Side-chain replacements in a minibinder against an LprI-like protein

The target is a Pelagibacterium protein containing a lysozyme inhibitor LprI-like N-terminal domain. Its site is mostly helical, with aromatic side chains and methionines lying among acidic residues. Nothing here rests on measurement: all structures and outcomes are computed.

Target sequence: MKALAIAVSMFIALPATAQDTVTFTTADADLMTVCLADLAEAESPEAVHRQTDCIGAASNVCMDTEEGGYSTVGMVECTARETDWWDSQLNASYTTLGETLDADLFATLQDAQRTWIAYRDQSCGFEYDFWGDGSMRSIAHASCMLEETARRAETLWRYLNPEG

Starting binder, 88 residues: MEELQKLLKQAAKSPHLKNIQRRLVRPQAKKQGITDDAEADRLFERAFNGIVAGRPGEDGEAFLLFLEAMADFIPSAAEALEAIRTGR

The predicted pose of the binder on its target:
């Protein structure tokens, strides 16, 4: 019993290490929270998938206020900061689903999530190549990663909030 | 110009174009003194569509703004801007 728990912890911690060095700030999170709250207050009957309307709410401000934010590197980094915020929301929903779904059903979601990661990486790699030469490719790739992550975060959130 | 037109014609087919434009267009327009995001979107859209249609000079002000904003990211935009500055 104890040996199995130790081995599982070591496996999970090592493969799940993020290689992304870009982390959202408290200011980024506050901007995202305000945007989502404003959408909820302005909600119309047609606004079923409105969380993704908040894409850009943190990253645009980051570009406006950070030194070098309008450069290729700055736009990529500011976009990646917001992607990290959406990723944190995705992981929070995923964790809650793991605590509330039956184990067999959650295992199915784990498989879907692994497939989604591969899809996202390959799909955004295609977008990178689609734009040819120049630093525009990096901006296009970063934007693809943001959009895909935000959409997936909302999908998992919707399982927890089917009325919302 | 032909290389830029070709690239933008391909870019027009991307389902991600609108989000990419917002990431690029609005910050670059602010550097040029255009702080109204809706105005920035309209000006860059006019320039984009003019280049795709083969009519880049139809709105010369929007065209130059587009080239100046995009030159750092799109080599063919930088080439087009250089050609204008040197009279070629």

At the start, binder helix 1 lies against target F130 and W131, helix 2 runs from target E147 to Y70, and the loop before helix 5 covers target M136. Each design is built from the running best and compared with it.

The first design combines Q28Y and I74Q. Binder Q28, in helix 2, hydrogen-bonds to the backbone of target Y70, while I74, in the loop, touches target M136. According to the structural model, the pair decreases binding. The binder can no longer be placed reliably, and either a lost hydrogen bond or a lost nonpolar contact could be responsible.

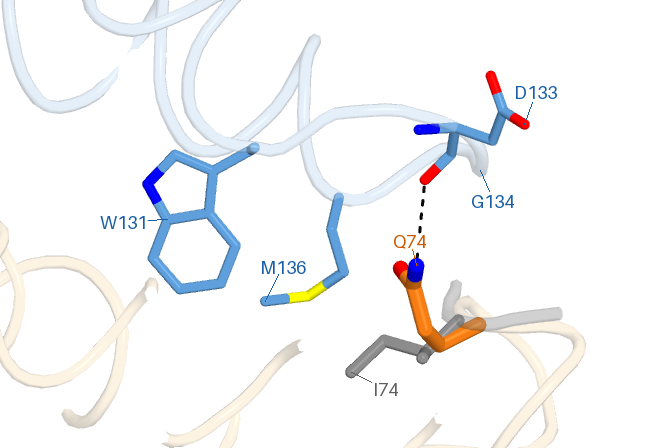
I74Q near target W131, D133, G134 and M136, with the old side chain gray, the new one orange and target residues blue. These views use one predicted model apiece and draw its polar contacts as dashes; only those that persist from model to model count as bonds in the text.

K31M replaces a helix 2 lysine that rests against target Y70. Afterwards, the binder is predicted to hold on far more loosely than the running best does. Its position becomes uncertain. Methionine is similarly long but lacks a polar tip, though the single contact does not explain so large a loss.

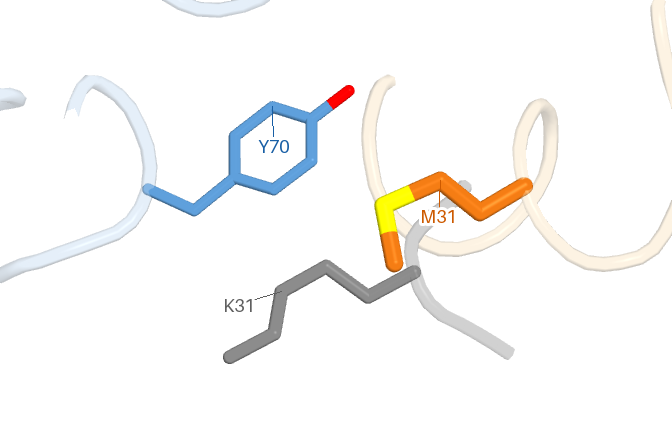
K31M beside target Y70, with the variant laid onto the earlier pose.

F73Q changes a loop residue that nestles among target T72, M75, M136 and I139 and shares a backbone hydrogen bond with M136. Checked in silico, it looks like a downgrade. No dependable binding mode emerges, probably because a polar amide is a poor substitute for a ring in this largely hydrophobic patch.

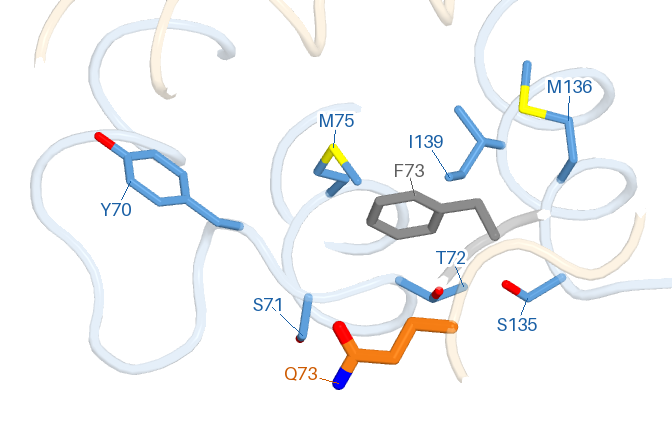
F73Q laid onto the earlier pose, near target T72, M75, M136 and I139.

L8M in helix 1 and Q32N in helix 2 replace residues with no lasting target contact. The model indicates that binding is essentially unaffected. Neither new side chain engages the target steadily, which likely explains the result, and neither is kept.

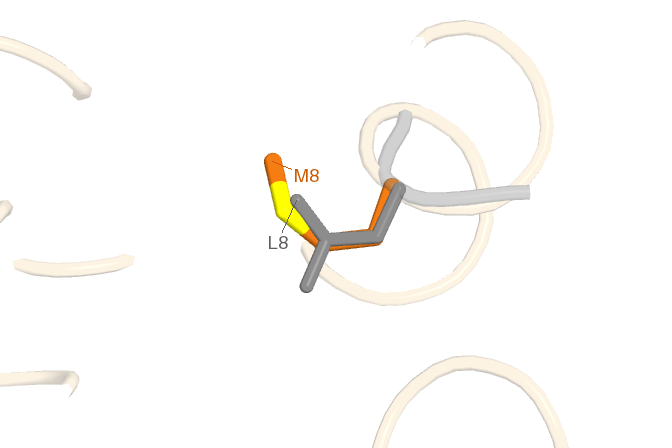
L8M, with no target residue close enough to draw.

The next design pairs L8M with A80I in helix 5, where the alanine also makes no regular contact. The binder is expected to hold the target more loosely than the running best does. Its placement is unclear. A bulky, branched isoleucine might disturb the binder's own fold, but A80I is not tested alone.

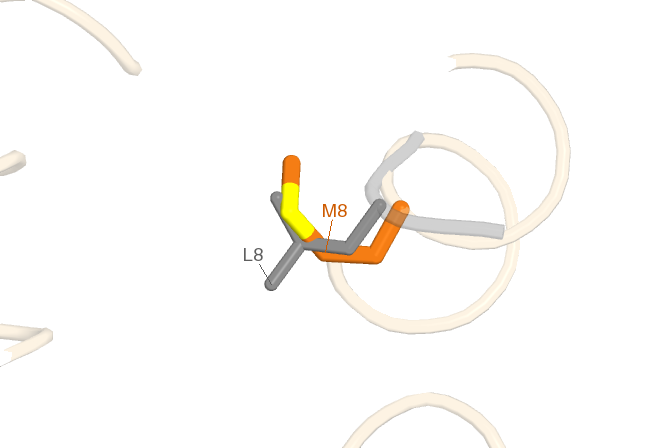
L8M in the design that also carries A80I, with no target residue in range.

H16Y alters a helix 2 histidine that touches target E127, C144 and E147 and hydrogen-bonds to E147. Computationally, it looks like a wash. Tyrosine keeps those neighbors and bonds to target E148 instead, suggesting that either polar ring suits this acidic patch. Histidine stays.

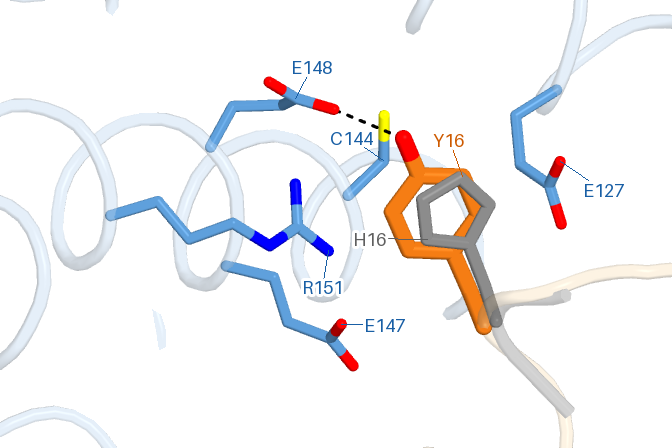
H16Y among target E127, C144, E147 and E148.

Q28E changes the glutamine that bonds to the backbone of target Y70. In the structural model, it decreases binding. The complex is poorly defined. Glutamate has nearly the same shape, so the likely cause is its negative charge or its inability to donate a hydrogen bond.

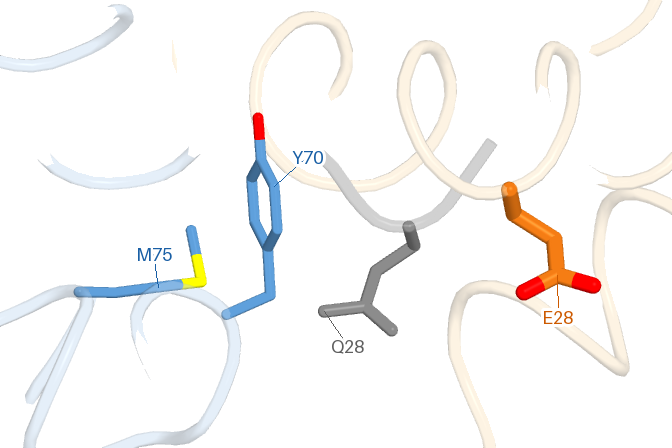
Q28E near target Y70 and M75.

K31T returns to the lysine beside target Y70. The modelled binder holds on about as tightly as the running best does. Threonine still touches Y70, and binder K30 joins it, so a positive charge at position 31 seems dispensable. The replacement is not carried forward.

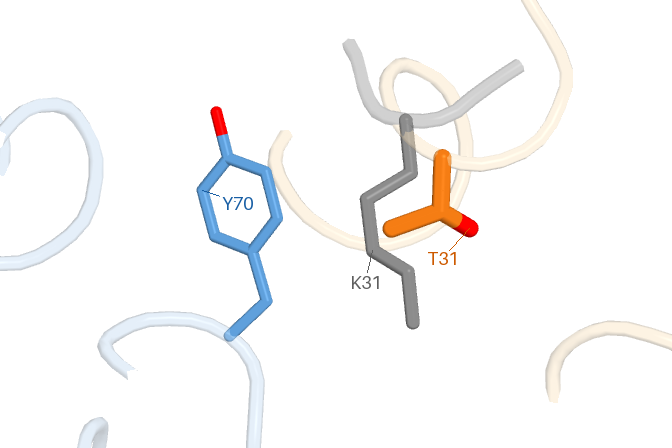
K31T beside target Y70.

L7S replaces a helix 1 leucine lying against target W131. The in silico check points to a downgrade. The model finds no clear arrangement, plausibly because serine is too small and polar to cover the tryptophan ring.

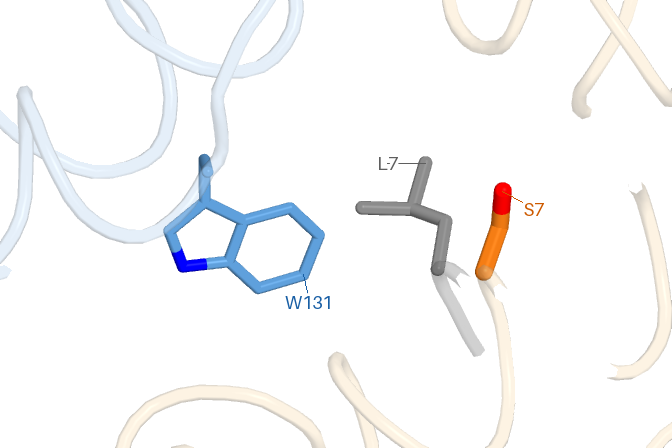
L7S beside target W131.

L24Y changes a helix 2 leucine that contacts target M75 and M136. According to the model, it increases binding. Tyrosine reaches target M63, M75, I139 and S143 and hydrogen-bonds to T79, so the larger side chain probably fills the space better. Binder R23 trades its contact with target M63 for a salt bridge to E147, and binder D72 loses its backbone bond to target S135. This design becomes the running best.

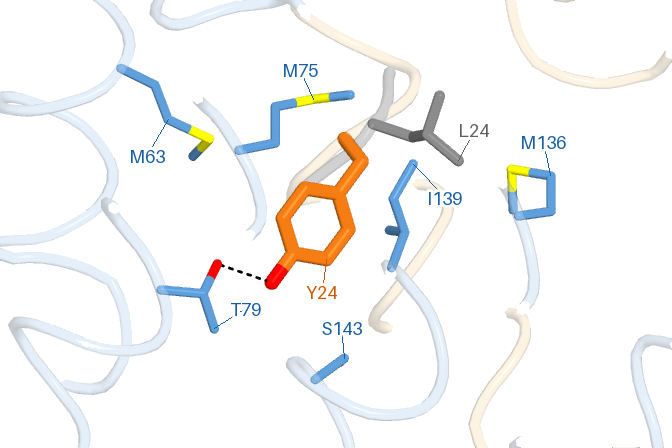
L24Y among target M63, M75, T79, M136, I139 and S143.

On that background, H16M replaces the histidine, which now touches target E127 and C144 and bonds to E147. The predicted hold is far looser than that of the running best. The binder has no well-defined position. Unlike histidine and tyrosine, methionine offers neither a ring nor a hydrogen-bond donor, and either may matter beside these glutamates.

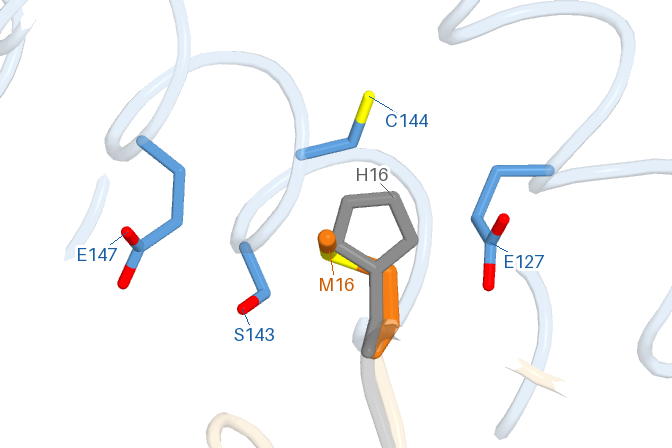
H16M near target E127, S143, C144 and E147.

L8M now comes with Q21L in helix 2, and neither original residue touches the target consistently. In silico, this looks like a large upgrade. Binder M8 meets target W131, and binder L21 meets target M136. The binder shifts, bringing its K6 against target F130 and its L7 against both F130 and W131, while its S14 leaves target E127 and F130 and its H16 leaves E127. Broader hydrophobic coverage is a plausible reason, although neither replacement can be credited alone. Both join L24Y in the running best.

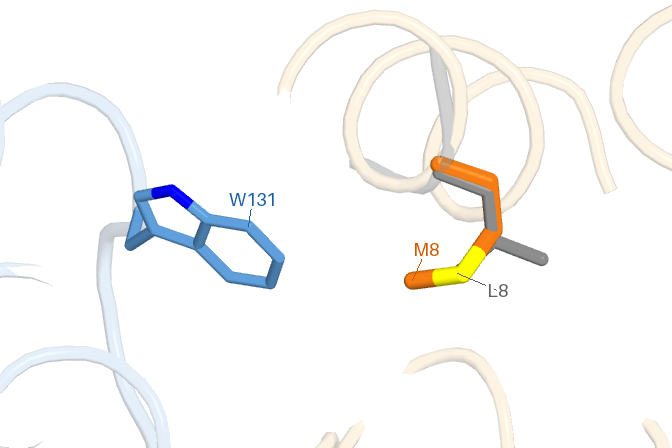
L8M beside target W131, with the old binder laid onto the new pose.

Y24F removes the hydroxyl from binder Y24, which since the shift lies against target Y70 and M75. The model leaves binding about where it was. Phenylalanine contacts target M75, M136 and I139, suggesting that the ring matters more than the hydroxyl in this arrangement. Tyrosine is retained.

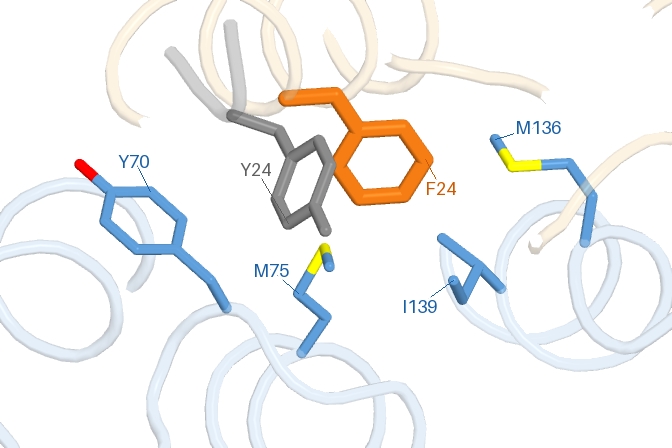
Y24F among target Y70, M75, M136 and I139.

L17A shortens a helix 2 leucine that sits among target W131, I139, A140 and S143, with a backbone bond to S143. Afterwards, the computed hold is much looser than that of the running best. Alanine touches only target F130, and the binder shifts. Its K6 and L7 leave F130, and its Q10 loses a bond to target E127. New contacts from binder H16 to target E147 and binder I20 to target S143 apparently cannot make up for a central hydrophobic anchor.

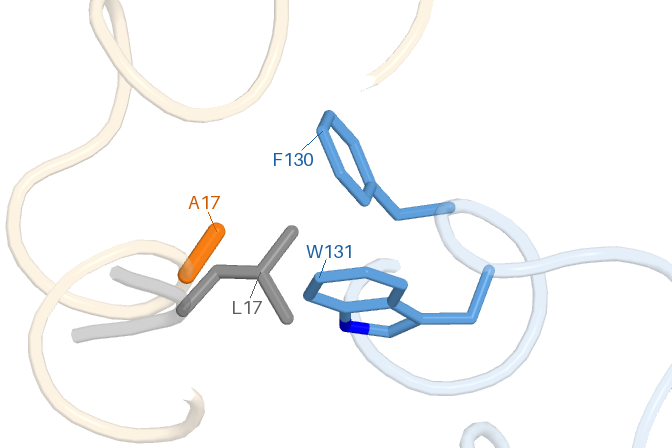
L17A near target F130 and W131, with the old binder laid onto the new pose.

F73R revisits the loop phenylalanine, now touching target M75, M136 and I139, with backbone bonds to S135 and M136. Checked computationally, it looks like a severe downgrade. No trustworthy placement results. Together with F73Q, this suggests that the patch accepts polar or charged groups poorly.

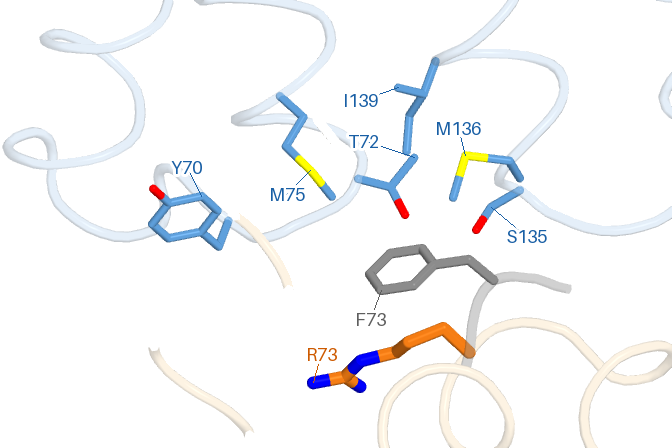
F73R laid onto the earlier pose, near target M75, S135, M136 and I139.

P27V replaces a proline within helix 2 that touches target Y70. According to the structural model, it greatly increases binding. Valine keeps that contact, while binder I74 gains target W131 and binder I20 loses target M75. These small changes hardly explain the gain. Valine restores the backbone NH that proline lacks, so it may steady the helix. P27V enters the running best.

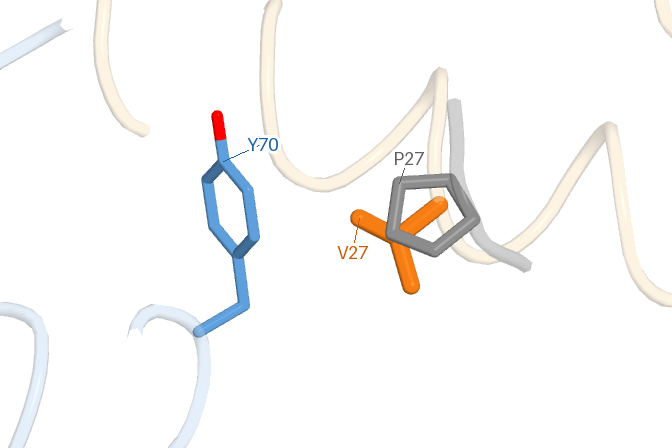
P27V beside target Y70.

M70Y changes a binder methionine in helix 4 that only grazes target M136. The binder is predicted to hold on about as tightly as the running best does. The new ring makes fuller contact with M136, but binder Y24 loses target M75, perhaps cancelling the benefit. Methionine stays.

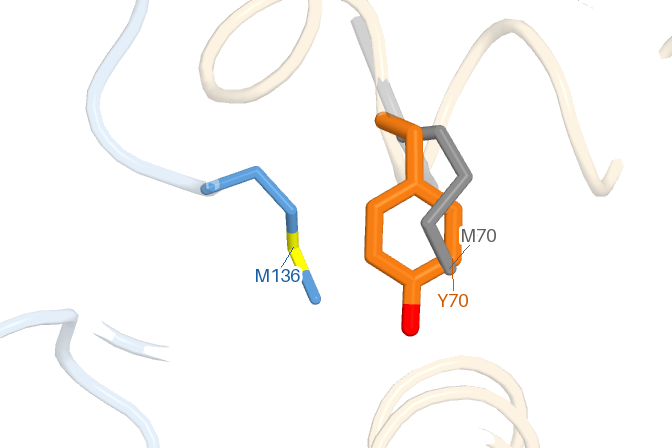
Binder M70Y beside target M136.

Q10Y and R23G come together. Binder Q10, in helix 1, touches target E127 and F130 and bonds to E127. Binder R23, in helix 2, touches target N60 and Y70, bonds to Y70 and forms a salt bridge with D64. In silico, the pair looks like a large downgrade. Tyrosine preserves the glutamine's contacts and adds target W131, whereas glycine merely brushes Y70. Binder L17 and I20 gain contacts, while Y24 and I74 lose target M75 and W131, respectively. Losing the arginine's polar network and loosening the helix with glycine is a plausible cause, but the two replacements are not separated.

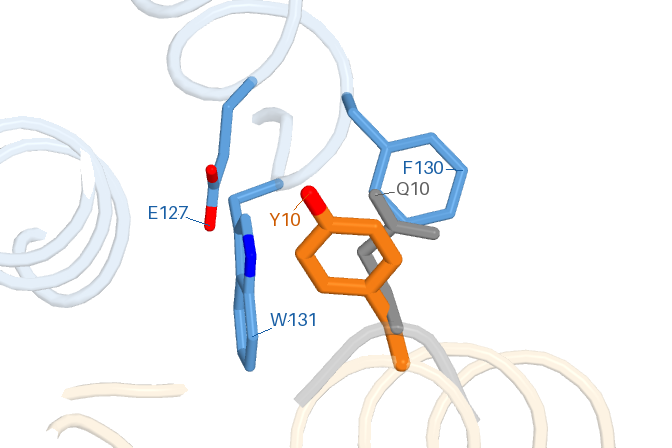
Q10Y near target E127, F130 and W131.

The best design overall carries L8M, Q21L, L24Y and P27V. It is predicted to bind far better than the start, with a confidently modelled interface.

Final sequence: MEELQKLMKQAAKSPHLKNILRRYVRVQAKKQGITDDAEADRLFERAFNGIVAGRPGEDGEAFLLFLEAMADFIPSAAEALEAIRTGR

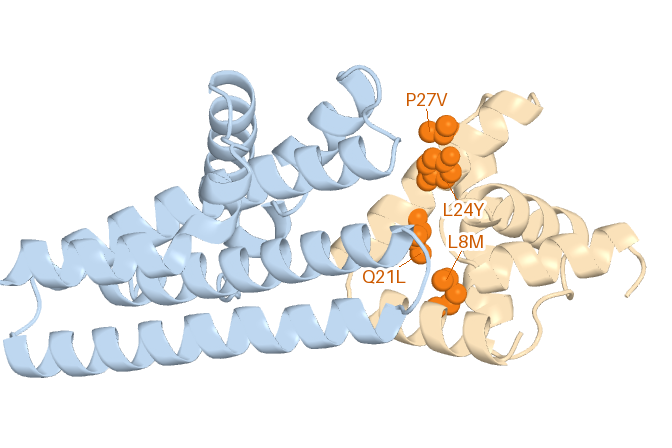
The final complex, with the target pale blue, the binder pale orange and side chains that differ from the start as orange spheres.

The predictions favor a binder that covers target W131, M136, I139 and M75 with substantial nonpolar side chains. Binder L7, L17 and F73 have the most direct support, with M8 and L21 supported as a pair. Helix 2 does best with an aromatic ring at position 24 and with valine in place of proline at 27, next to target Y70.

Around this core, the predictions favor a hydrogen-bonding ring at binder position 16, where histidine finally bonds to target S59 and S143. They support glutamine at 28, at least in the starting arrangement, and more tentatively arginine at 23, facing target D64. They argue against shrinking binder position 7 or 17, putting a polar or charged side chain at 73, and using methionine at 16 or 31.